# A minibinder for an aminoglycoside phosphotransferase domain

The target is an aminoglycoside phosphotransferase domain-containing protein from a Chloroflexota bacterium.

Target sequence: MSWAGTVWRLAVADRTVFVKRAADLAGERDRLAWLEGSWPVPEVIGFFHEADDDWLVTHAVLGVPMFHESVGWDPVQVANKLGQILRKLHATEATDCPFGVKKPGHVLIHGDYCLPNVLVHRGELSGLVDVGGAGLGNPEADLAAGVWTLQYNYGKGFGSAFLDAYGWPPMTEQALEKLRRKYAR

Starting binder: MRTIITVEISLNKSREEQREEMEKKLEEENLTEEEKRESLIVFLKGKDIFGDIDGILVFELIR

Predicted structure:
């Protein structure tokens, strides 16, 4: 996981907003705005610069992280859904995407595709959050994060189900571990 | 570390009254002076965003 700033959650009645503070959030703001309409992401409702930091304000999206116990999925179900969602993300037509590096083999990636960042509501994808690294990039970046986050949360044994649901060729355990290590954490 | 504060937002209170109430609640928490100042900024910006709403604001600092 990359460096992260401070986050506040503010809720009144049925309205919830998040405020994120960090040195540079303009890139995340712009990615959220570009992704809206194609993918469920938090709506940007404010952005300001104060005290040498950026402050990003968003509406919350409905749902909880897909690994939350209230969802009621076992680890294999989580791994399969994580892979299915990522397959669709990487298949998105993104020739006009202004972020990342456009070159052969690059697809629209999340950039930090870990379980806390994928929200579900009533069994369906309801939100992608923490999209500050999203853009055209190597699909293996998201695959590495996905394998890493499953092992971190559930232990070994679920990366293969994730890759299979995504449509990636089978890997040996050694290759799977090498892929997982590409995730910076 | 998570700090949760509840505070009443009321159209019958001035902005300064609500600021002072939030300051008192922040002083009761184990927060640095910087965290208190940042949280007060966020609180006031949040009030601007929520607008003319009466209710209980649940304010959570996540670090």
């Amino acid at each position: 996981m990359s460096w992260a700033g401070t986050v506040w959650r503010l809720a009144v009645a049925d309205r919830t907003v998040f405020v994120k503070r960090a040195a540079d959030l303009a890139g995340e703001r712009d990615r959220l705005a570009w992704l809206e309409g194609s993918w469920p992401v938090p709506e940007v409702i404010g952005f300001f610069h104060e005290a040498d930091d950026d402050w990003l304000v968003t509406h919350a999206v409905l749902g909880v992280p897909m690994f939350h116990e209230s969802v009621g999925w076992d680890p294999v179900q989580v791994a399969n859904k994580l892979g299915q969602i990522l397959r669709k993300l990487h298949a998105t037509e993104a020739t006009d995407c202004p972020f990342g590096v456009k070159k052969p083999g690059h697809v629209l990636i999340h950039g930090d595709y870990c379980l806390p960042n994928v929200l579900v509501h009533r069994g369906e994808l309801s939100g992608l959050v923490d999209v500050g690294g999203a853009g055209l990039g190597n699909p293996e970046a998201d695959l590495a994060a996905g394998v890493w986050t499953l092992q971190y949360n559930y232990g070994k044994g679920f990366g293969s189900a994730f890759l299979d649901a995504y449509g990636w060729p089978p890997m040996t355990e050694q290759a799977l571990e090498k892929l997982r290590r590409k995730y910076a954490r | 570390m998570r700090t949760i504060i509840t505070v009443e937002i009321s159209l019958n209170k001035s902005r300064e009254e609500q600021r002072e109430e939030m300051e008192k609640k922040l002083e009761e928490e184990n927060l640095t002076e910087e965290e208190k100042r940042e949280s007060l900024i966020v609180f006031l910006k949040g009030k601007d965003i929520f607008g003319d709403i009466d209710g209980i604001l649940v304010f959570e600092l996540i670090r």

Every structure and binding effect described here is computed, not measured.

## The hydrophobic contact surface

We begin with F50->Q/V58->Q, taking the starting binder as the reference. F50, in helix 2, packs against the target's L10, V12, R15 and V17, while V58, in strand 2, pairs its backbone with target A11. In the event of these mutations, affinity will probably drop sharply. No reliable pose emerges, plausibly because glutamine cannot replace a ring on so greasy a patch.

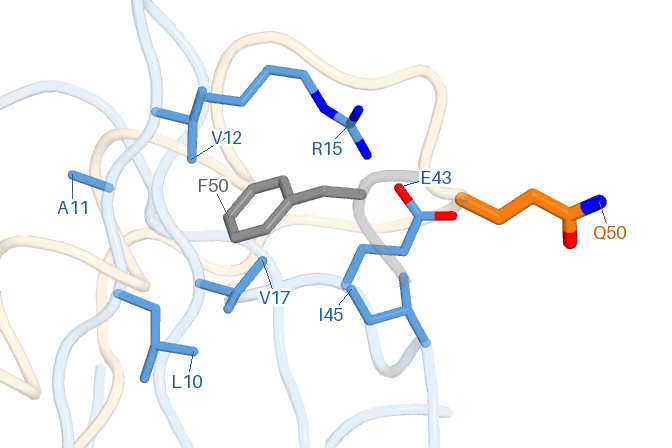
F50->Q overlaid on the reference pose near target L10, V12, R15 and V17, with the old side chain gray, the new one orange and the target's residues blue. Here and below, any dashes link polar atoms that lie close in one sampled model; the text goes by what most predictions agree on, which may be fewer bonds.

V42->W/K45->V changes helix 2, where V42 sits among the target's W8, L10, V19 and W55, and K45 lies against target F48. Adding this pair should make binding much weaker. The complex cannot be modelled with confidence, and tryptophan is probably too large for the valine's space.

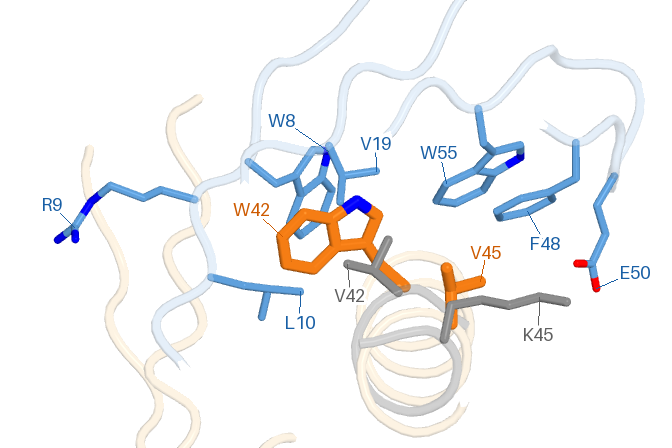
V42->W/K45->V beside target W8, L10, V19, F48 and W55.

## The binder's second strand

In V58->I/F59->Q, the binder's V58 supplies backbone pairing and F59 covers the target's W8 and L10. Provided both mutations are present, the predicted hold loosens greatly. The pose is uncertain, and a polar amide facing two hydrophobic side chains is the likelier cause.

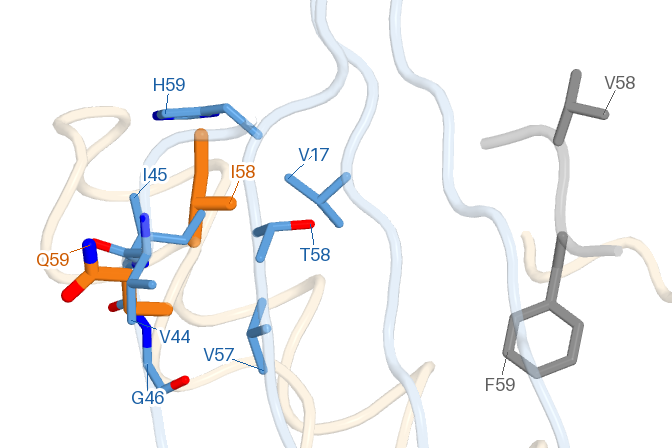
V58->I/F59->Q overlaid on the reference pose, with target V17, I45 and V57.

F59->Y/I62->G alters the same ring along with I62, which pairs with and packs against target V7. With these mutations, computed affinity falls steeply. Again there is no dependable pose. Glycine may fray the strand, or the tyrosine hydroxyl may lack a partner.

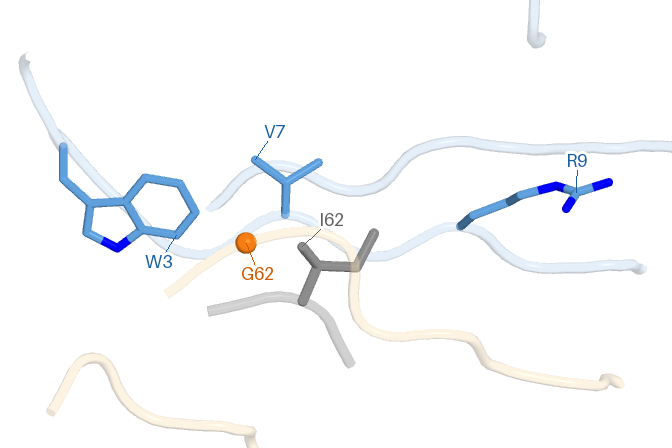
I62->G near target W3, V7 and R9.

F59->A/E60->Q removes the ring and neutralizes E60, which makes a backbone hydrogen bond and a salt bridge with target R9. This mutant is predicted to bind worse. A59 still reaches the target's W8 and L10, and Q60 hydrogen-bonds to R9, but less buried surface and the lost charge pair could both cost affinity.

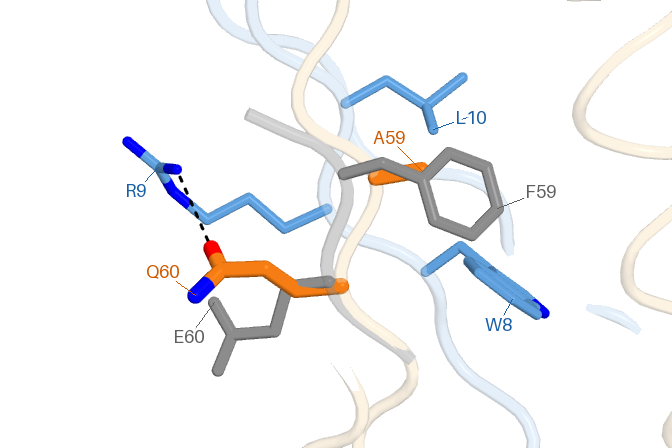
F59->A/E60->Q with target W8, R9 and L10.

K45->L/L57->Q changes the lysine on target F48 and the leucine spanning target L10, A11 and V12. In this event, affinity will probably stay put. L45 only grazes the target's F48 and V57, and Q57 keeps just V12. New packing, including binder I49 on target V17, may compensate.

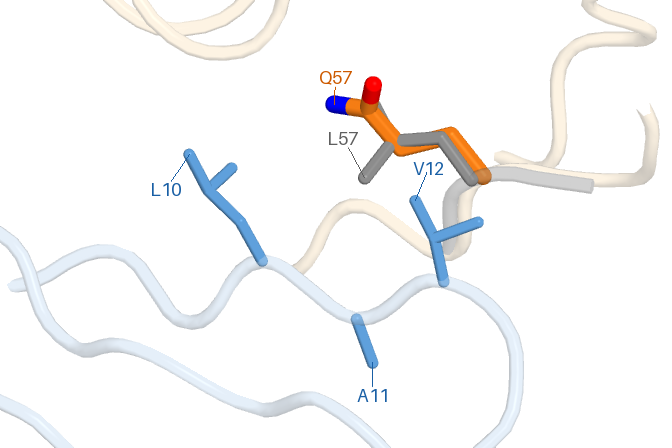
L57->Q beside target L10, A11 and V12.

K45->R/F59->W enlarges the side chains facing the target's F48 and its W8 and L10, respectively. Adding them should make binding about the same. Both keep their packing, and R45 gains a salt bridge with target E50 to no evident benefit. Position 59 seems to have room for a larger ring.

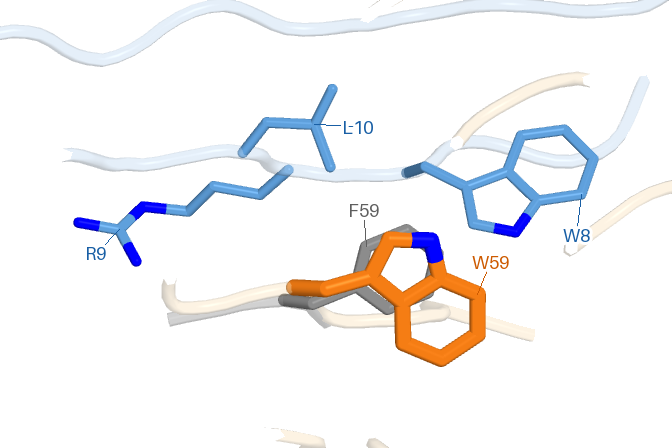
F59->W against target W8, R9 and L10.

## Around the target's W8

E38->N/V58->Q/F59->I combines two strand mutations with one in helix 2. E38 packs on the target's W8, R21 and W55 and forms a salt bridge with R21; V58 pairs with target A11, and F59 covers W8 and L10. Provided all three are present, the predicted hold tightens, and this mutant becomes the reference.

N38 keeps the packing without the salt bridge, Q58 adds a hydrogen bond to target R9, and I59 makes only light contact. No single mutation can take the credit, but tolerance of Q58 points to F50->Q as the trouble in the first mutant.

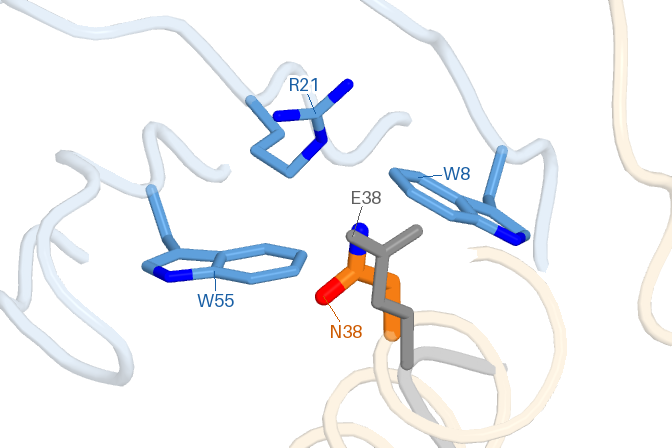
E38->N among target W8, R21 and W55.

I59->F/L61->F replaces the lightly touching I59 and also L61, which rests on target W8. With this pair, computed affinity rises, and both mutations are carried forward. F59 again covers the target's W8 and L10, F61 packs on W8, and binder D52 gains a salt bridge with target R15. Two rings probably bury the tryptophan better than two aliphatic side chains do.

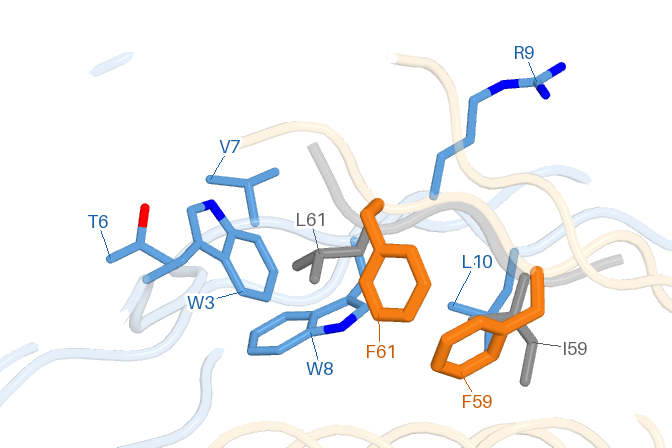
I59->F/L61->F around target W8 and L10.

## The edges of the interface

In E35->D/L57->I, the helix residue E35 lies on the target's W3 and A4, and L57 on its L10, A11 and V12. The prediction is that this mutant binds far worse. Both replacements make only glancing contact, and binder I49 loses its backbone hydrogen bond to target R15. Aspartate may be too short, or isoleucine the wrong shape.

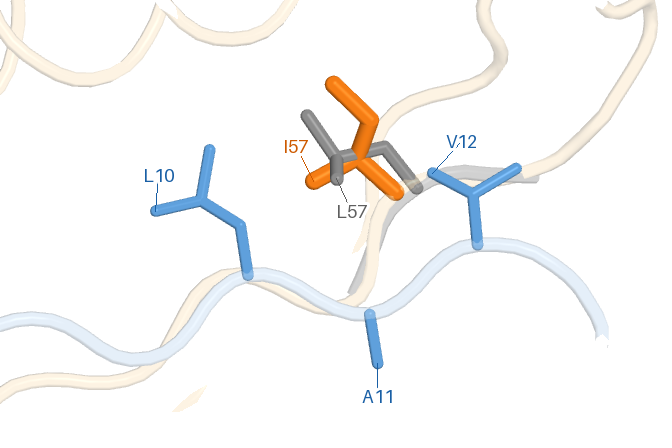
L57->I beside target L10, A11 and V12.

E34->R/G55->A/I62->F changes two residues that merely brush the target, E34 at S2 and G55 at V12. The third, I62, pairs with target V7 and packs on V7, W8 and R9. In this event, affinity will probably decrease greatly. R34 finds target D53 but approaches the like-charged R21, A55 has no steady contact, and F62 loses the backbone pairing. Disruption of the strand is a plausible cause.

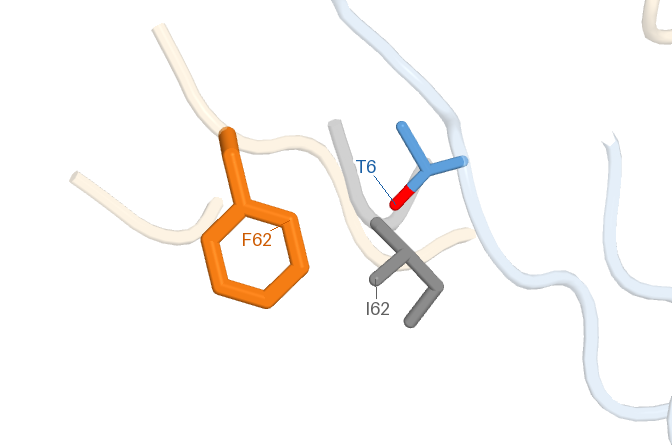
I62->F near target T6, with the reference binder overlaid on the new pose.

K45->T/G55->F alters the lysine on target F48 and the glycine near target V12. Adding these should make binding much weaker. T45 hardly reaches F48, while F55 packs on the target's L10 and V12. The pose shifts, with binder I56 now pairing to target A11 and Q58 to R9. This slipped register suggests that the glycine helps position the strand.

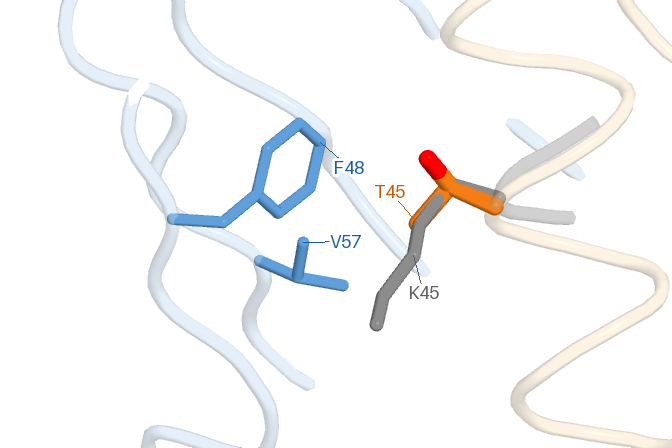
K45->T near target F48 and V57.

L57->V/R63->K shortens the leucine on target L10, A11 and V12 and replaces the terminal R63, whose backbone pairs with target T6 and V7. Provided both are present, the predicted hold loosens considerably. V57 keeps only V12, and K63 makes no lasting contact. Since Q57 was tolerated with similarly reduced packing, beta branching at 57 or the loss of arginine may matter more.

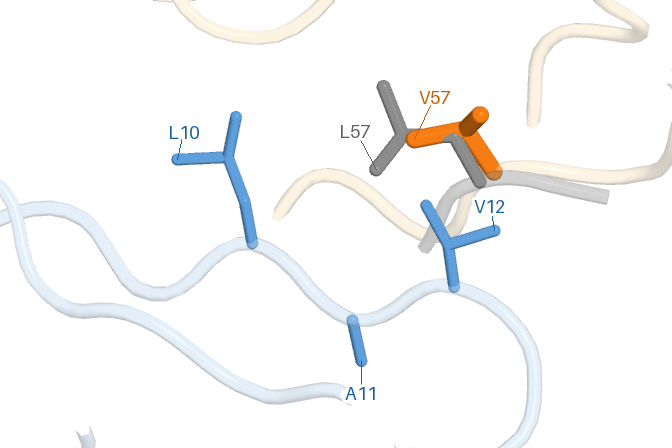
L57->V beside target L10, A11 and V12.

## The helix face and the strand's tip

N38->R/K45->V changes the helix residues lying on the target's W8 and W55 and on its F48, respectively. With this pair, computed affinity rises, giving a new reference. R38 packs on target W8, R21 and W55, and V45 reaches both F48 and target V57. The broader packing apparently outweighs repulsion between the two arginines. The result also implicates V42->W in the second mutant.

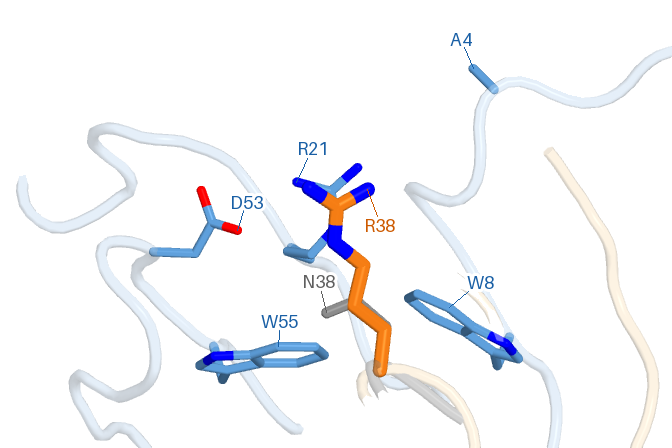
N38->R among target W8, R21 and W55.

In I56->K/E60->D, I56 only skims the target's A11 and V12, whereas E60 pairs with target R9 and forms a salt bridge to it. This mutant is expected to bind far worse. Both positions keep their contacts, so these explain little. Both new residues are poorer strand formers, which might matter.

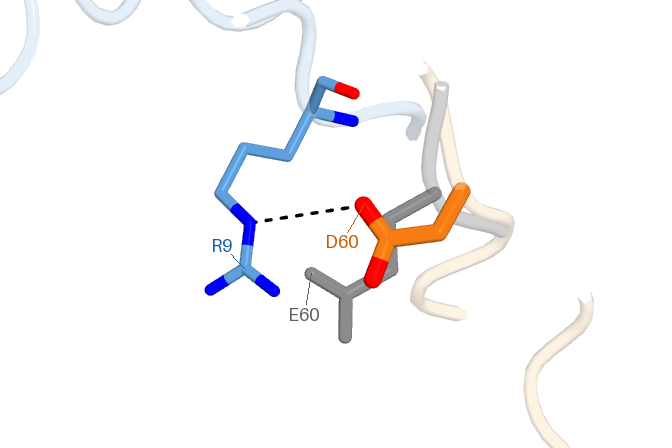
E60->D next to target R9.

R38->Q/R63->M removes two arginines. R38 packs on the target's W8, R21 and W55; R63 now pairs with target G5, T6 and V7 and makes a salt bridge with D130. In this event, affinity will probably decrease sharply. Q38 retains its packing, but M63 holds only V7, suggesting that the tip has lost an anchor.

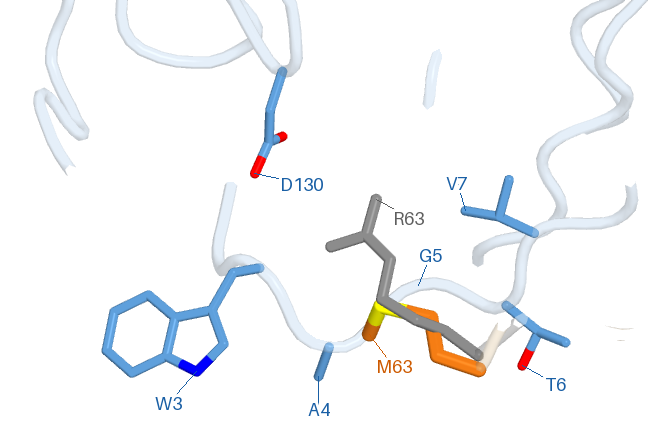
R63->M near target G5, T6, V7 and D130.

R38->D/V42->A/Q58->I reverses the charge beside target R21, trims the valine among target W8, L10, V19 and W55, and replaces the glutamine paired with target A11. Adding all three should leave binding about the same. D38 forms a salt bridge with R21, A42 keeps only W8 and V19, and I58 preserves the pairing. Gains and losses may cancel, and the reference stands.

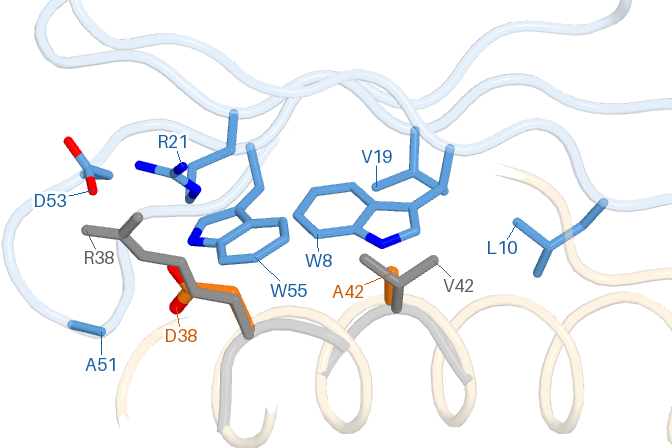
R38->D/V42->A with target W8, L10, V19, R21 and W55.

I62->F/R63->P replaces the binder's tip, which pairs with the target's G5 to V7 stretch and reaches D130. Provided both mutations are present, the predicted hold loosens greatly. F62 keeps its pairing with V7 but loses W8, and P63 only brushes T6. Proline has neither a backbone NH nor a charge, which likely contributes.

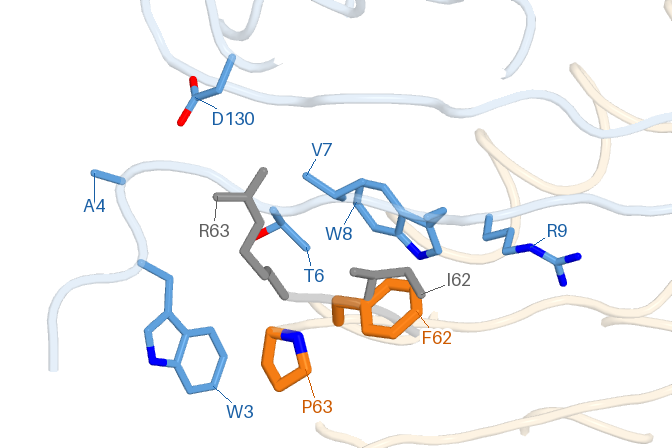
I62->F/R63->P near target T6, V7, W8 and D130.

## What the target asks of a binder

The best design carries E38->R/K45->V/V58->Q/L61->F relative to the start. It is predicted to bind far better, with a confidently modelled interface.

Final binder: MRTIITVEISLNKSREEQREEMEKKLEEENLTEEEKRRSLIVFLVGKDIFGDIDGILQFEFIR

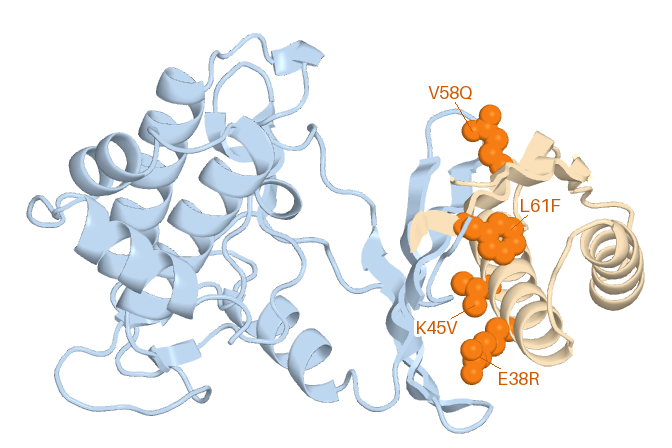
The final complex, with the target pale blue, the binder pale orange and the side chains that differ from the start as orange spheres.

The predictions favor a binder that extends the target's sheet and covers its hydrophobic face. Binder residues 58, 60, 62 and 63 pair with the target strand from A11 back to G5. Phenylalanines at 59 and 61 cover target W8, and F50, with L57, covers the patch around L10 and V12. The helix appears to need a small hydrophobic residue at 42, and does well with valine at 45 against target F48 and V57.

Position 38 accepts either charge while packing on target W8 and W55. Elsewhere, the favored design pairs binder D52 with target R15, E60 with R9 and R63 with D130, although an added salt bridge does not guarantee a predicted gain.

Since the mutations came in groups, the warnings are inferences. The predictions argue against bulk at binder position 42, glutamine at 50 or 59, beta branching at 57, and replacing G55, E60, I62 or R63.